The target is a helix-turn-helix protein from Brevibacterium.

Target sequence: MTGDDDFLQAFAQRLQRLRRKTGLPQEQVAFRSGLSVSTYSQLERGRMGINIKRLPELAGALDCDIVDLFTDHHIDRSGLTDETPATRAQRLTGRLD

Starting minibinder: SNDDDDEEILIMIIKQLVKSVKKISSKKKRKKIAENIFRYIPAVINDPKAVKEARRMLIELAQ

The predicted pose of the binder on its target:
């Protein structure tokens, strides 16, 4: 549970980050990508990988390019994470109970 | 479904990834992305020819 866990965890972190940028809940990304909610949840937890053939739909669901699924956000120099006020308001509807 | 269909889809996706990465001017960023893709592709492909071709295309990104 060493090398594969590192890969899956890194992929899961990118998925989570990309989803947060869209403001979508996991259910909506799963629906848009043709995955069950359970499957998508396990991807974001680093519990499984995804078939490469599904990457186009997953990227589309996350409003990004396939290459973004393999891009670390730390490469950006400014580090500005600008959410629009509308996107921020959408996230508040999914906040903790 | 068919192994041939799966291989064609795989190669098409790899070509799309290579095209996208080539547009990135930062060599450091290209190498990092290529490394992430290298780790992903062999874990999901059991076809040695497809892995070899994908690897060849990705090496060009590290240059």
């Amino acid at each position: 549970m060493t090398g594969d866990d590192d890969f899956l965890q890194a992929f899961a972190q990118r998925l989570q980050r990309l989803r947060r940028k869209t403001g979508l809940p996991q259910e909506q990304v799963a629906f848009r990508s043709g995955l069950s909610v359970s499957t998508y949840s396990q991807l974001e937890r680093g519990r499984m990988g995804i078939n490469i053939k599904r990457l186009p739909e997953l990227a589309g669901a996350l409003d990004c390019d396939i290459v973004d699924l393999f891009t670390d956000h730390h490469i950006d120099r400014s580090g500005l994470t600008d959410e629009t006020p509308a996107t921020r308001a959408q996230r508040l509807t999914g906040r903790l109970d | 479904s068919n192994d041939d269909d799966d291989e064609e889809i795989l190669i098409m996706i790899i070509k799309q990834l290579v095209k996208s990465v080539k547009k990135i001017s930062s060599k450091k960023k290209r190498k990092k992305i290529a490394e992430n893709i290298f780790r992903y592709i062999p874990a999901v492909i059991n076809d040695p020819k497809a892995v070899k071709e994908a690897r060849r295309m990705l090496i060009e990104l590290a240059q």

Every structure and outcome here is a model's prediction, not a laboratory measurement.

Would Ile13Met/Lys29Arg/Arg39Ile be worth keeping in the binder? No, predicted binding declines. In the parent, meaning the best design so far, Ile13 on the first helix rests against the target's Ile52, Lys53 and Pro56. On the second helix, Arg39 lies against target Phe7, while Lys29 has no steady partner. The variant cannot be placed reliably on the target. Reshaping either contact could be responsible, so no single change takes the blame.

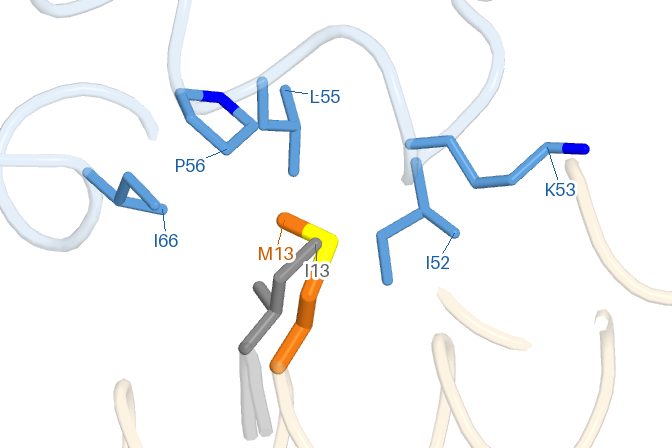
Ile13Met near target Ile52, Lys53 and Pro56, with the old side chain gray, the new one orange and target residues blue. In every panel, a dashed line is a polar contact in that particular model; the description keeps to bonds found in a majority of the models.

Suppose Ile14Tyr/Tyr40Asn is introduced: what happens to binding? It is predicted to decrease. The binder's Ile14 only grazes target Ile52, but Tyr40, on the second helix, nestles against target Phe7, Ile50 and Phe70 and hydrogen bonds to the Ile50 backbone. The variant has no convincing bound arrangement. A small, polar asparagine is plausibly a poor substitute for a ring among these greasy residues, though the added bulk at position 14 may also matter.

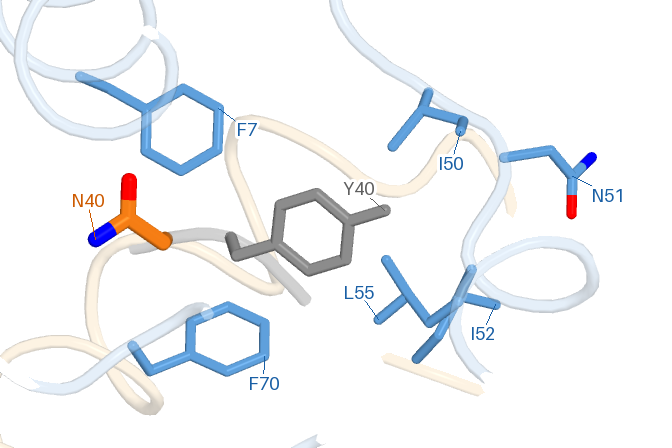
Tyr40Asn laid onto the parent's pose, near target Phe7, Ile50 and Phe70.

What does Ile41Val/Val44Met do to the strength of the complex? It strengthens it, in the prediction. Both second-helix residues previously only skimmed the target. Now Val41 meets target Phe70, while Met44 reaches target Phe11, Ile52, Leu55 and Phe70 and forms a backbone-to-backbone hydrogen bond with Ile52. Long, flexible methionine seems to fill a hydrophobic patch that valine cannot reach, although the two changes are not tested separately. Both carry forward into the new parent.

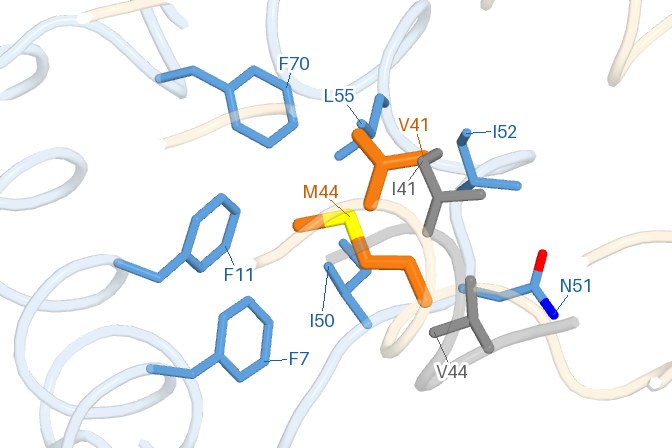
Val44Met and Ile41Val among target Phe11, Ile52, Leu55 and Phe70.

Does Leu17Glu reduce binding to the target? Yes, predicted binding falls sharply. Leu17, on the binder's first helix, sits against the target's Ile66, Val67 and Phe70, and with glutamate there no dependable complex emerges. The likely reason is the cost of pulling a charged group out of water and into hydrophobic surroundings.

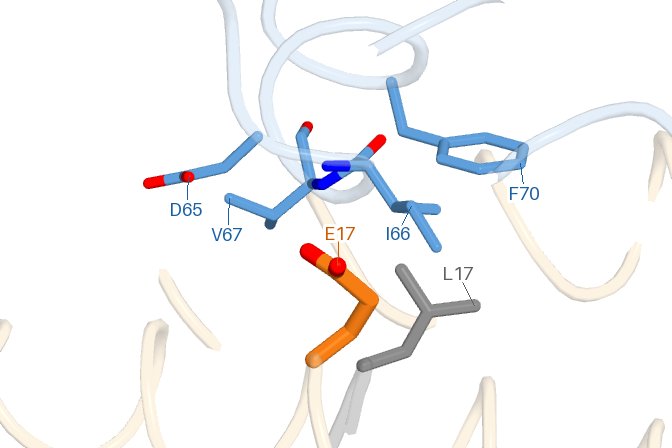
Leu17Glu laid onto the parent's pose, beside target Ile66, Val67 and Phe70.

If Lys29Leu/Lys32Glu/Leu61Ala were adopted, would binding benefit? No, it is expected to decline. On the second helix, Leu29 trades lysine's faint contact with target Thr71 for packing against His73. Glu32 loses lysine's marginal contact with target Asp72, and the binder's Asn36 loses its hydrogen bond to that same aspartate. Position 61, on the third helix, has no steady target contact either way. Repulsion from Asp72 or poorer packing within the binder could explain the decline.

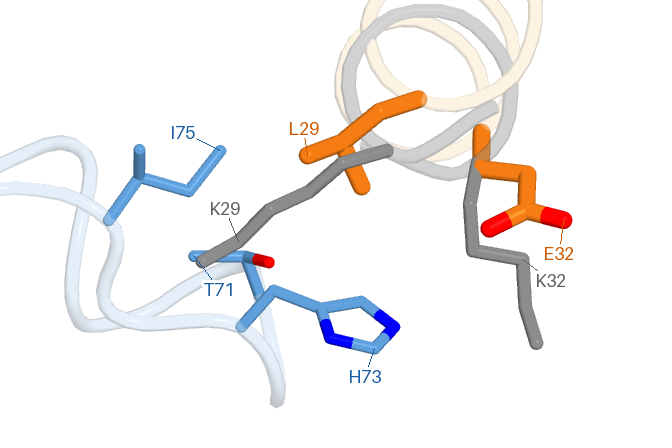
Lys29Leu and Lys32Glu near target Thr71, His73 and Ile75, with the old binder laid onto the new pose.

What happens to binding when Asn36Leu/Ile37Val goes in? Modelled binding decreases steeply. In the parent, both second-helix residues touch target Phe70, and Asn36 hydrogen bonds to its backbone and to target Asp72. The variant finds no trustworthy placement. Leucine's side chain cannot make those bonds and valine is shorter than isoleucine, so the pair may strip away polar anchoring and packing together.

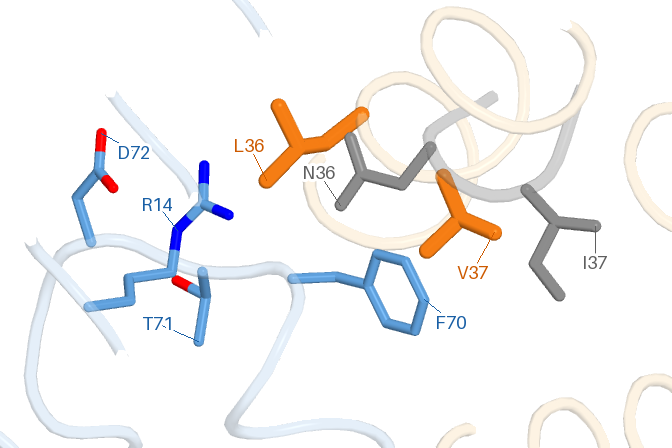
Asn36Leu and Ile37Val beside target Arg14, Phe70, Thr71 and Asp72.

How does Leu10Gln/Lys29Leu/Ala43Ile affect the strength of the complex? It is predicted to strengthen it. Ile43, on the second helix, reaches target Leu8, where alanine had no steady contact. Leu29 again meets target His73, and Gln10 keeps leucine's contact with target Ile52. The binder's Ile14 also settles against Ile52, while its Asp6 loses packing with target Lys53 and its Asn36 loses the bond to target Asp72. A wider hydrophobic footprint may outweigh those losses, but the credit belongs to the trio, which joins the parent.

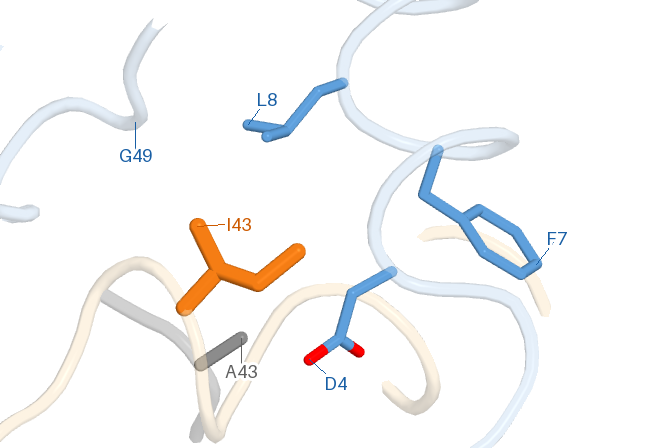
Ala43Ile near target Asp4, Phe7, Leu8 and Gly49.

Is Leu29Thr/Ile33Tyr worth keeping for binding purposes? No, computed binding declines with it. Tyr33, on the second helix, preserves isoleucine's contacts with target Val67 and Thr71 and adds a hydrogen bond to Thr71. Thr29, however, gives up leucine's contact with target His73. A new hydrogen bond need not be a net gain, since it replaces bonds to water, and here it may fail to repay the lost packing.

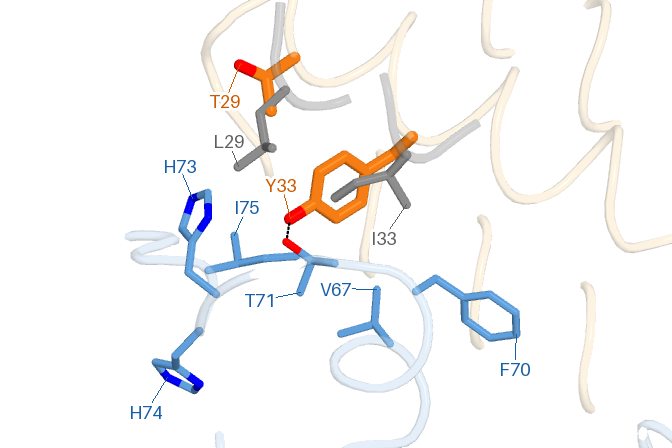
Ile33Tyr and Leu29Thr near target Val67, Thr71 and His73.

Suppose the binder takes on Ile13Tyr/Lys23Phe/Ile37Tyr: how does binding respond? It drops a long way in the prediction. Tyr13 still touches target Ile52, Lys53 and Pro56, Tyr37 still touches target Phe70, and position 23 remains without a steady partner. Elsewhere, the binder's Ile43 and Met44 gain target Gly49 and Ile50, respectively, but Gln10 loses target Ile52, and Leu17 loses target Ile66 and Phe70. The bulky rings may be wedging the first helix away from its hydrophobic seat.

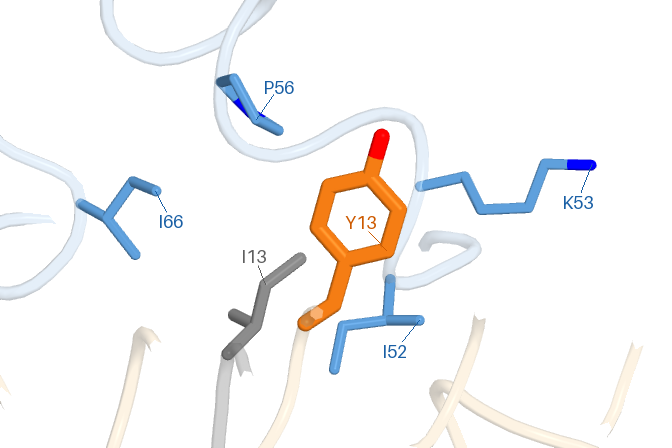
Ile13Tyr beside target Ile52, Lys53, Pro56 and Ile66.

What happens to binding with Ile13Thr alone? Predicted binding increases. The smaller threonine keeps target Ile52 and Pro56 but lets go of Lys53, and the binder's Tyr40 gains a hydrogen bond to the backbone of target Phe7. Threonine is branched like isoleucine, and its lower bulk may let the helices seat better. That would fit the setbacks with methionine and tyrosine here, although both came with other changes. Thr13 carries forward.

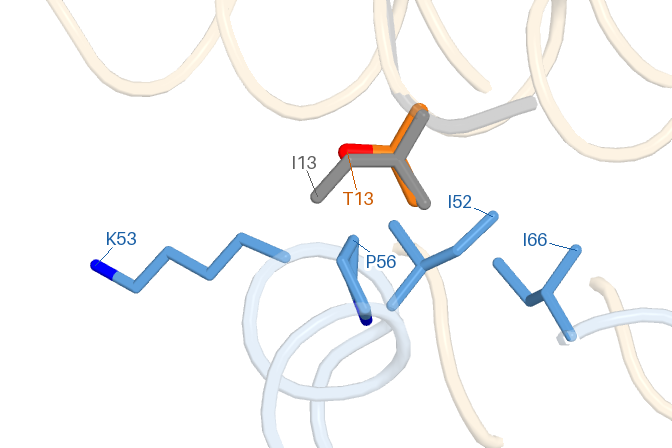
Ile13Thr near target Ile52, Lys53 and Pro56, with the old binder laid onto the new pose.

What does Ala50Val do to the strength of the complex? It weakens the modelled complex. Neither side chain at this third-helix position makes steady contact with the target, and the only new interaction is a hydrogen bond from the binder's Gln10 to target Asn51. The contacts do not explain this result.

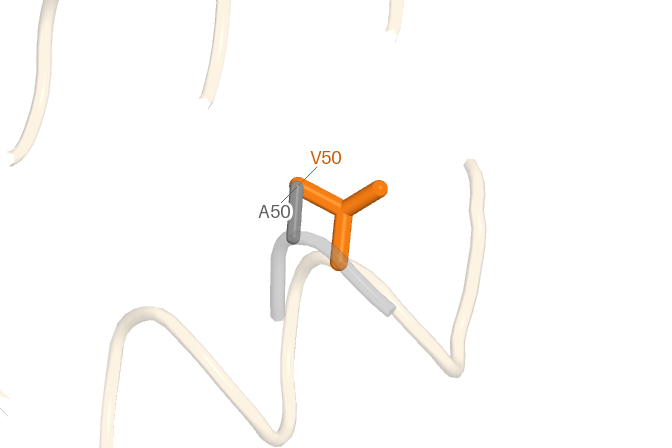
Ala50Val in the binder, with no target residue close enough to draw.

Does Gln10Phe reduce binding? Yes, the predicted loss is large. Phenylalanine touches target Ile52 from the first helix, as glutamine does, but the binder's Thr13 loses target Pro56 and its Ile45 loses Ile52. Binder Tyr40 also switches its hydrogen bond from the backbone of target Phe7 to that of Ile50. Since both leucine and glutamine are accommodated here, the trouble may be a large, rigid ring disturbing the surrounding fit.

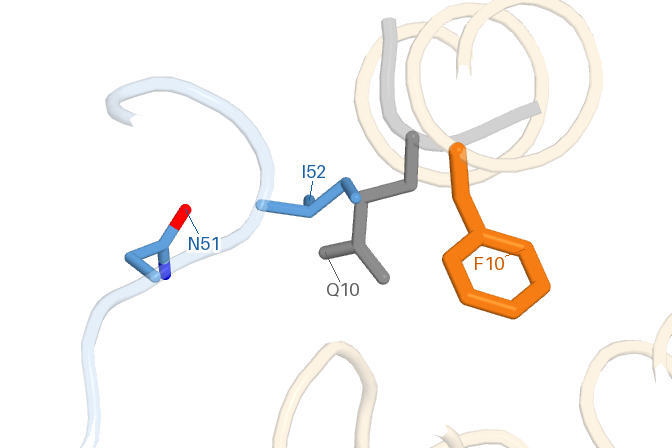
Gln10Phe beside target Asn51 and Ile52.

Would adopting Ser25Pro/Lys32Glu pay off? Not especially; predicted binding barely moves, and the parent stays. Pro25, in a binder loop, brushes target Asp76, where serine had no steady contact, and position 32 swaps a glancing contact with target Ile75 for one with His73. Binder Leu29 also moves from Ile75 to His73, while binder Ile24 picks up Ile75 and Ser20 loses target Val67. These exchanges at the rim appear to cancel out.

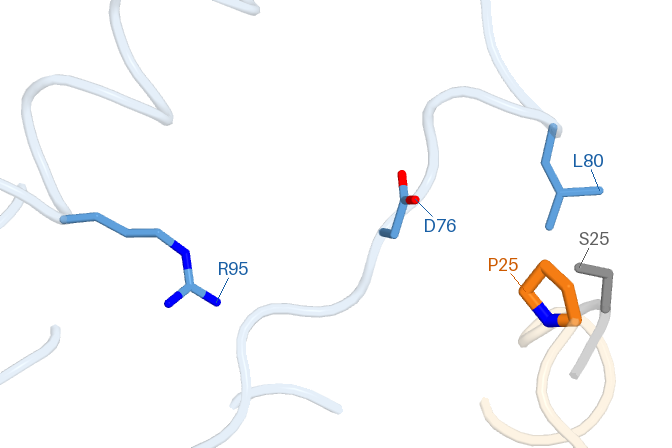
Ser25Pro near target Asp76, Leu80 and Arg95.

If Gln10Thr/Ile33Trp/Arg39Leu is introduced, what becomes of binding? It is expected to decrease greatly. The parent's Gln10, Ile33 and Arg39 touch target Ile52, Ile75 and Phe7, respectively, and the variant yields no reliable bound structure. Earlier rounds with a ring at position 33 or without Arg39 also fare poorly, which makes both suspects, but neither is ever tested alone.

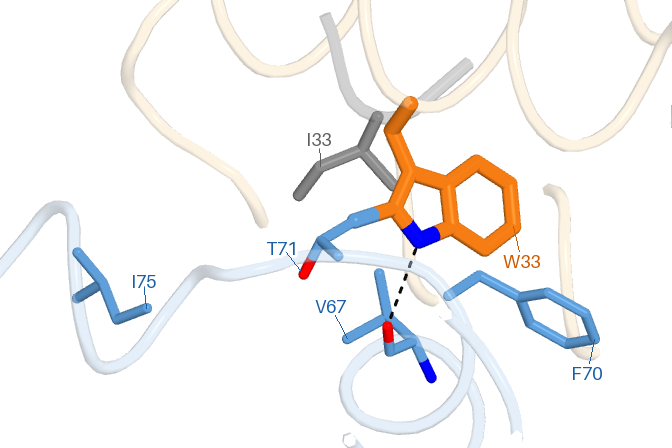
Ile33Trp near target Val67, Phe70, Thr71 and Ile75.

What effect does Met44Lys have on the complex? It weakens it severely, according to the prediction. Methionine's packing against target Ile52 and Phe70 disappears, along with the backbone hydrogen bond, and lysine merely grazes target Asn51. The binder shifts: its Leu17 moves from target Val67 to Ile52, and its Tyr40 loses target Phe11 and the bond to Phe7. New contacts from Gln10 and Gln16 to target Lys53 and Ile66 do not compensate. Lysine has similar reach to methionine, so its charge is probably what this patch rejects.

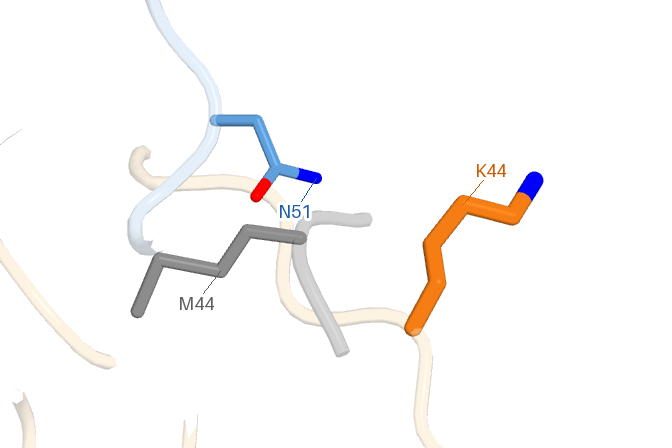
Met44Lys near target Asn51, with the old binder laid onto the new pose.

Does Lys32Arg reduce binding to the target? No, predicted binding holds, and the parent is retained. Arginine keeps the positive charge on the second helix and rests against target Ile75, which lysine only brushed. The binder's Leu29 loses Ile75 in turn, so one contact seems simply to replace another.

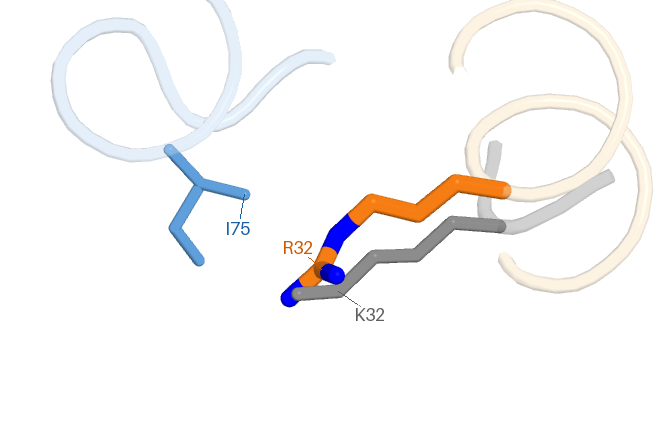
Lys32Arg beside target Ile75.

The best design overall is the parent formed in the Ile13Thr round, carrying Leu10Gln/Ile13Thr/Lys29Leu/Ile41Val/Ala43Ile/Val44Met. It is predicted to bind far better than the starting design, with a confidently modelled interface.

Final sequence: SNDDDDEEIQIMTIKQLVKSVKKISSKKLRKKIAENIFRYVPIMINDPKAVKEARRMLIELAQ

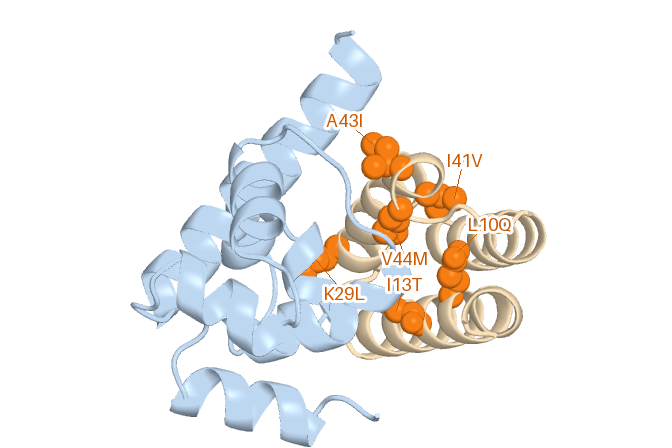
The whole final complex, with the target pale blue, the binder pale orange and side chains that differ from the start as orange spheres.

The predictions favor a binder that covers the target's hydrophobic surface around Phe7, Ile52, Val67 and Phe70 with two helices. The clearest requirements are the binder's Leu17 and Met44, nonpolar anchors where a single charged replacement is very costly. Changes made in groups also support an aromatic Tyr40, a hydrogen-bonding Asn36, and aliphatic side chains at binder positions 29, 33, 37 and 43, with Arg39 kept against target Phe7.

On the binder's first helix, the predictions favor modest size: a small threonine at 13 and a flexible glutamine at 10, both facing target Ile52. Binder positions 25 and 32 look more tolerant, with little to gain. The things to avoid are charge at the anchors, a bulky ring at 10 and, less certainly, rings at 13, 33 and 37, where a side chain can keep its own contacts while the design as a whole loses ground.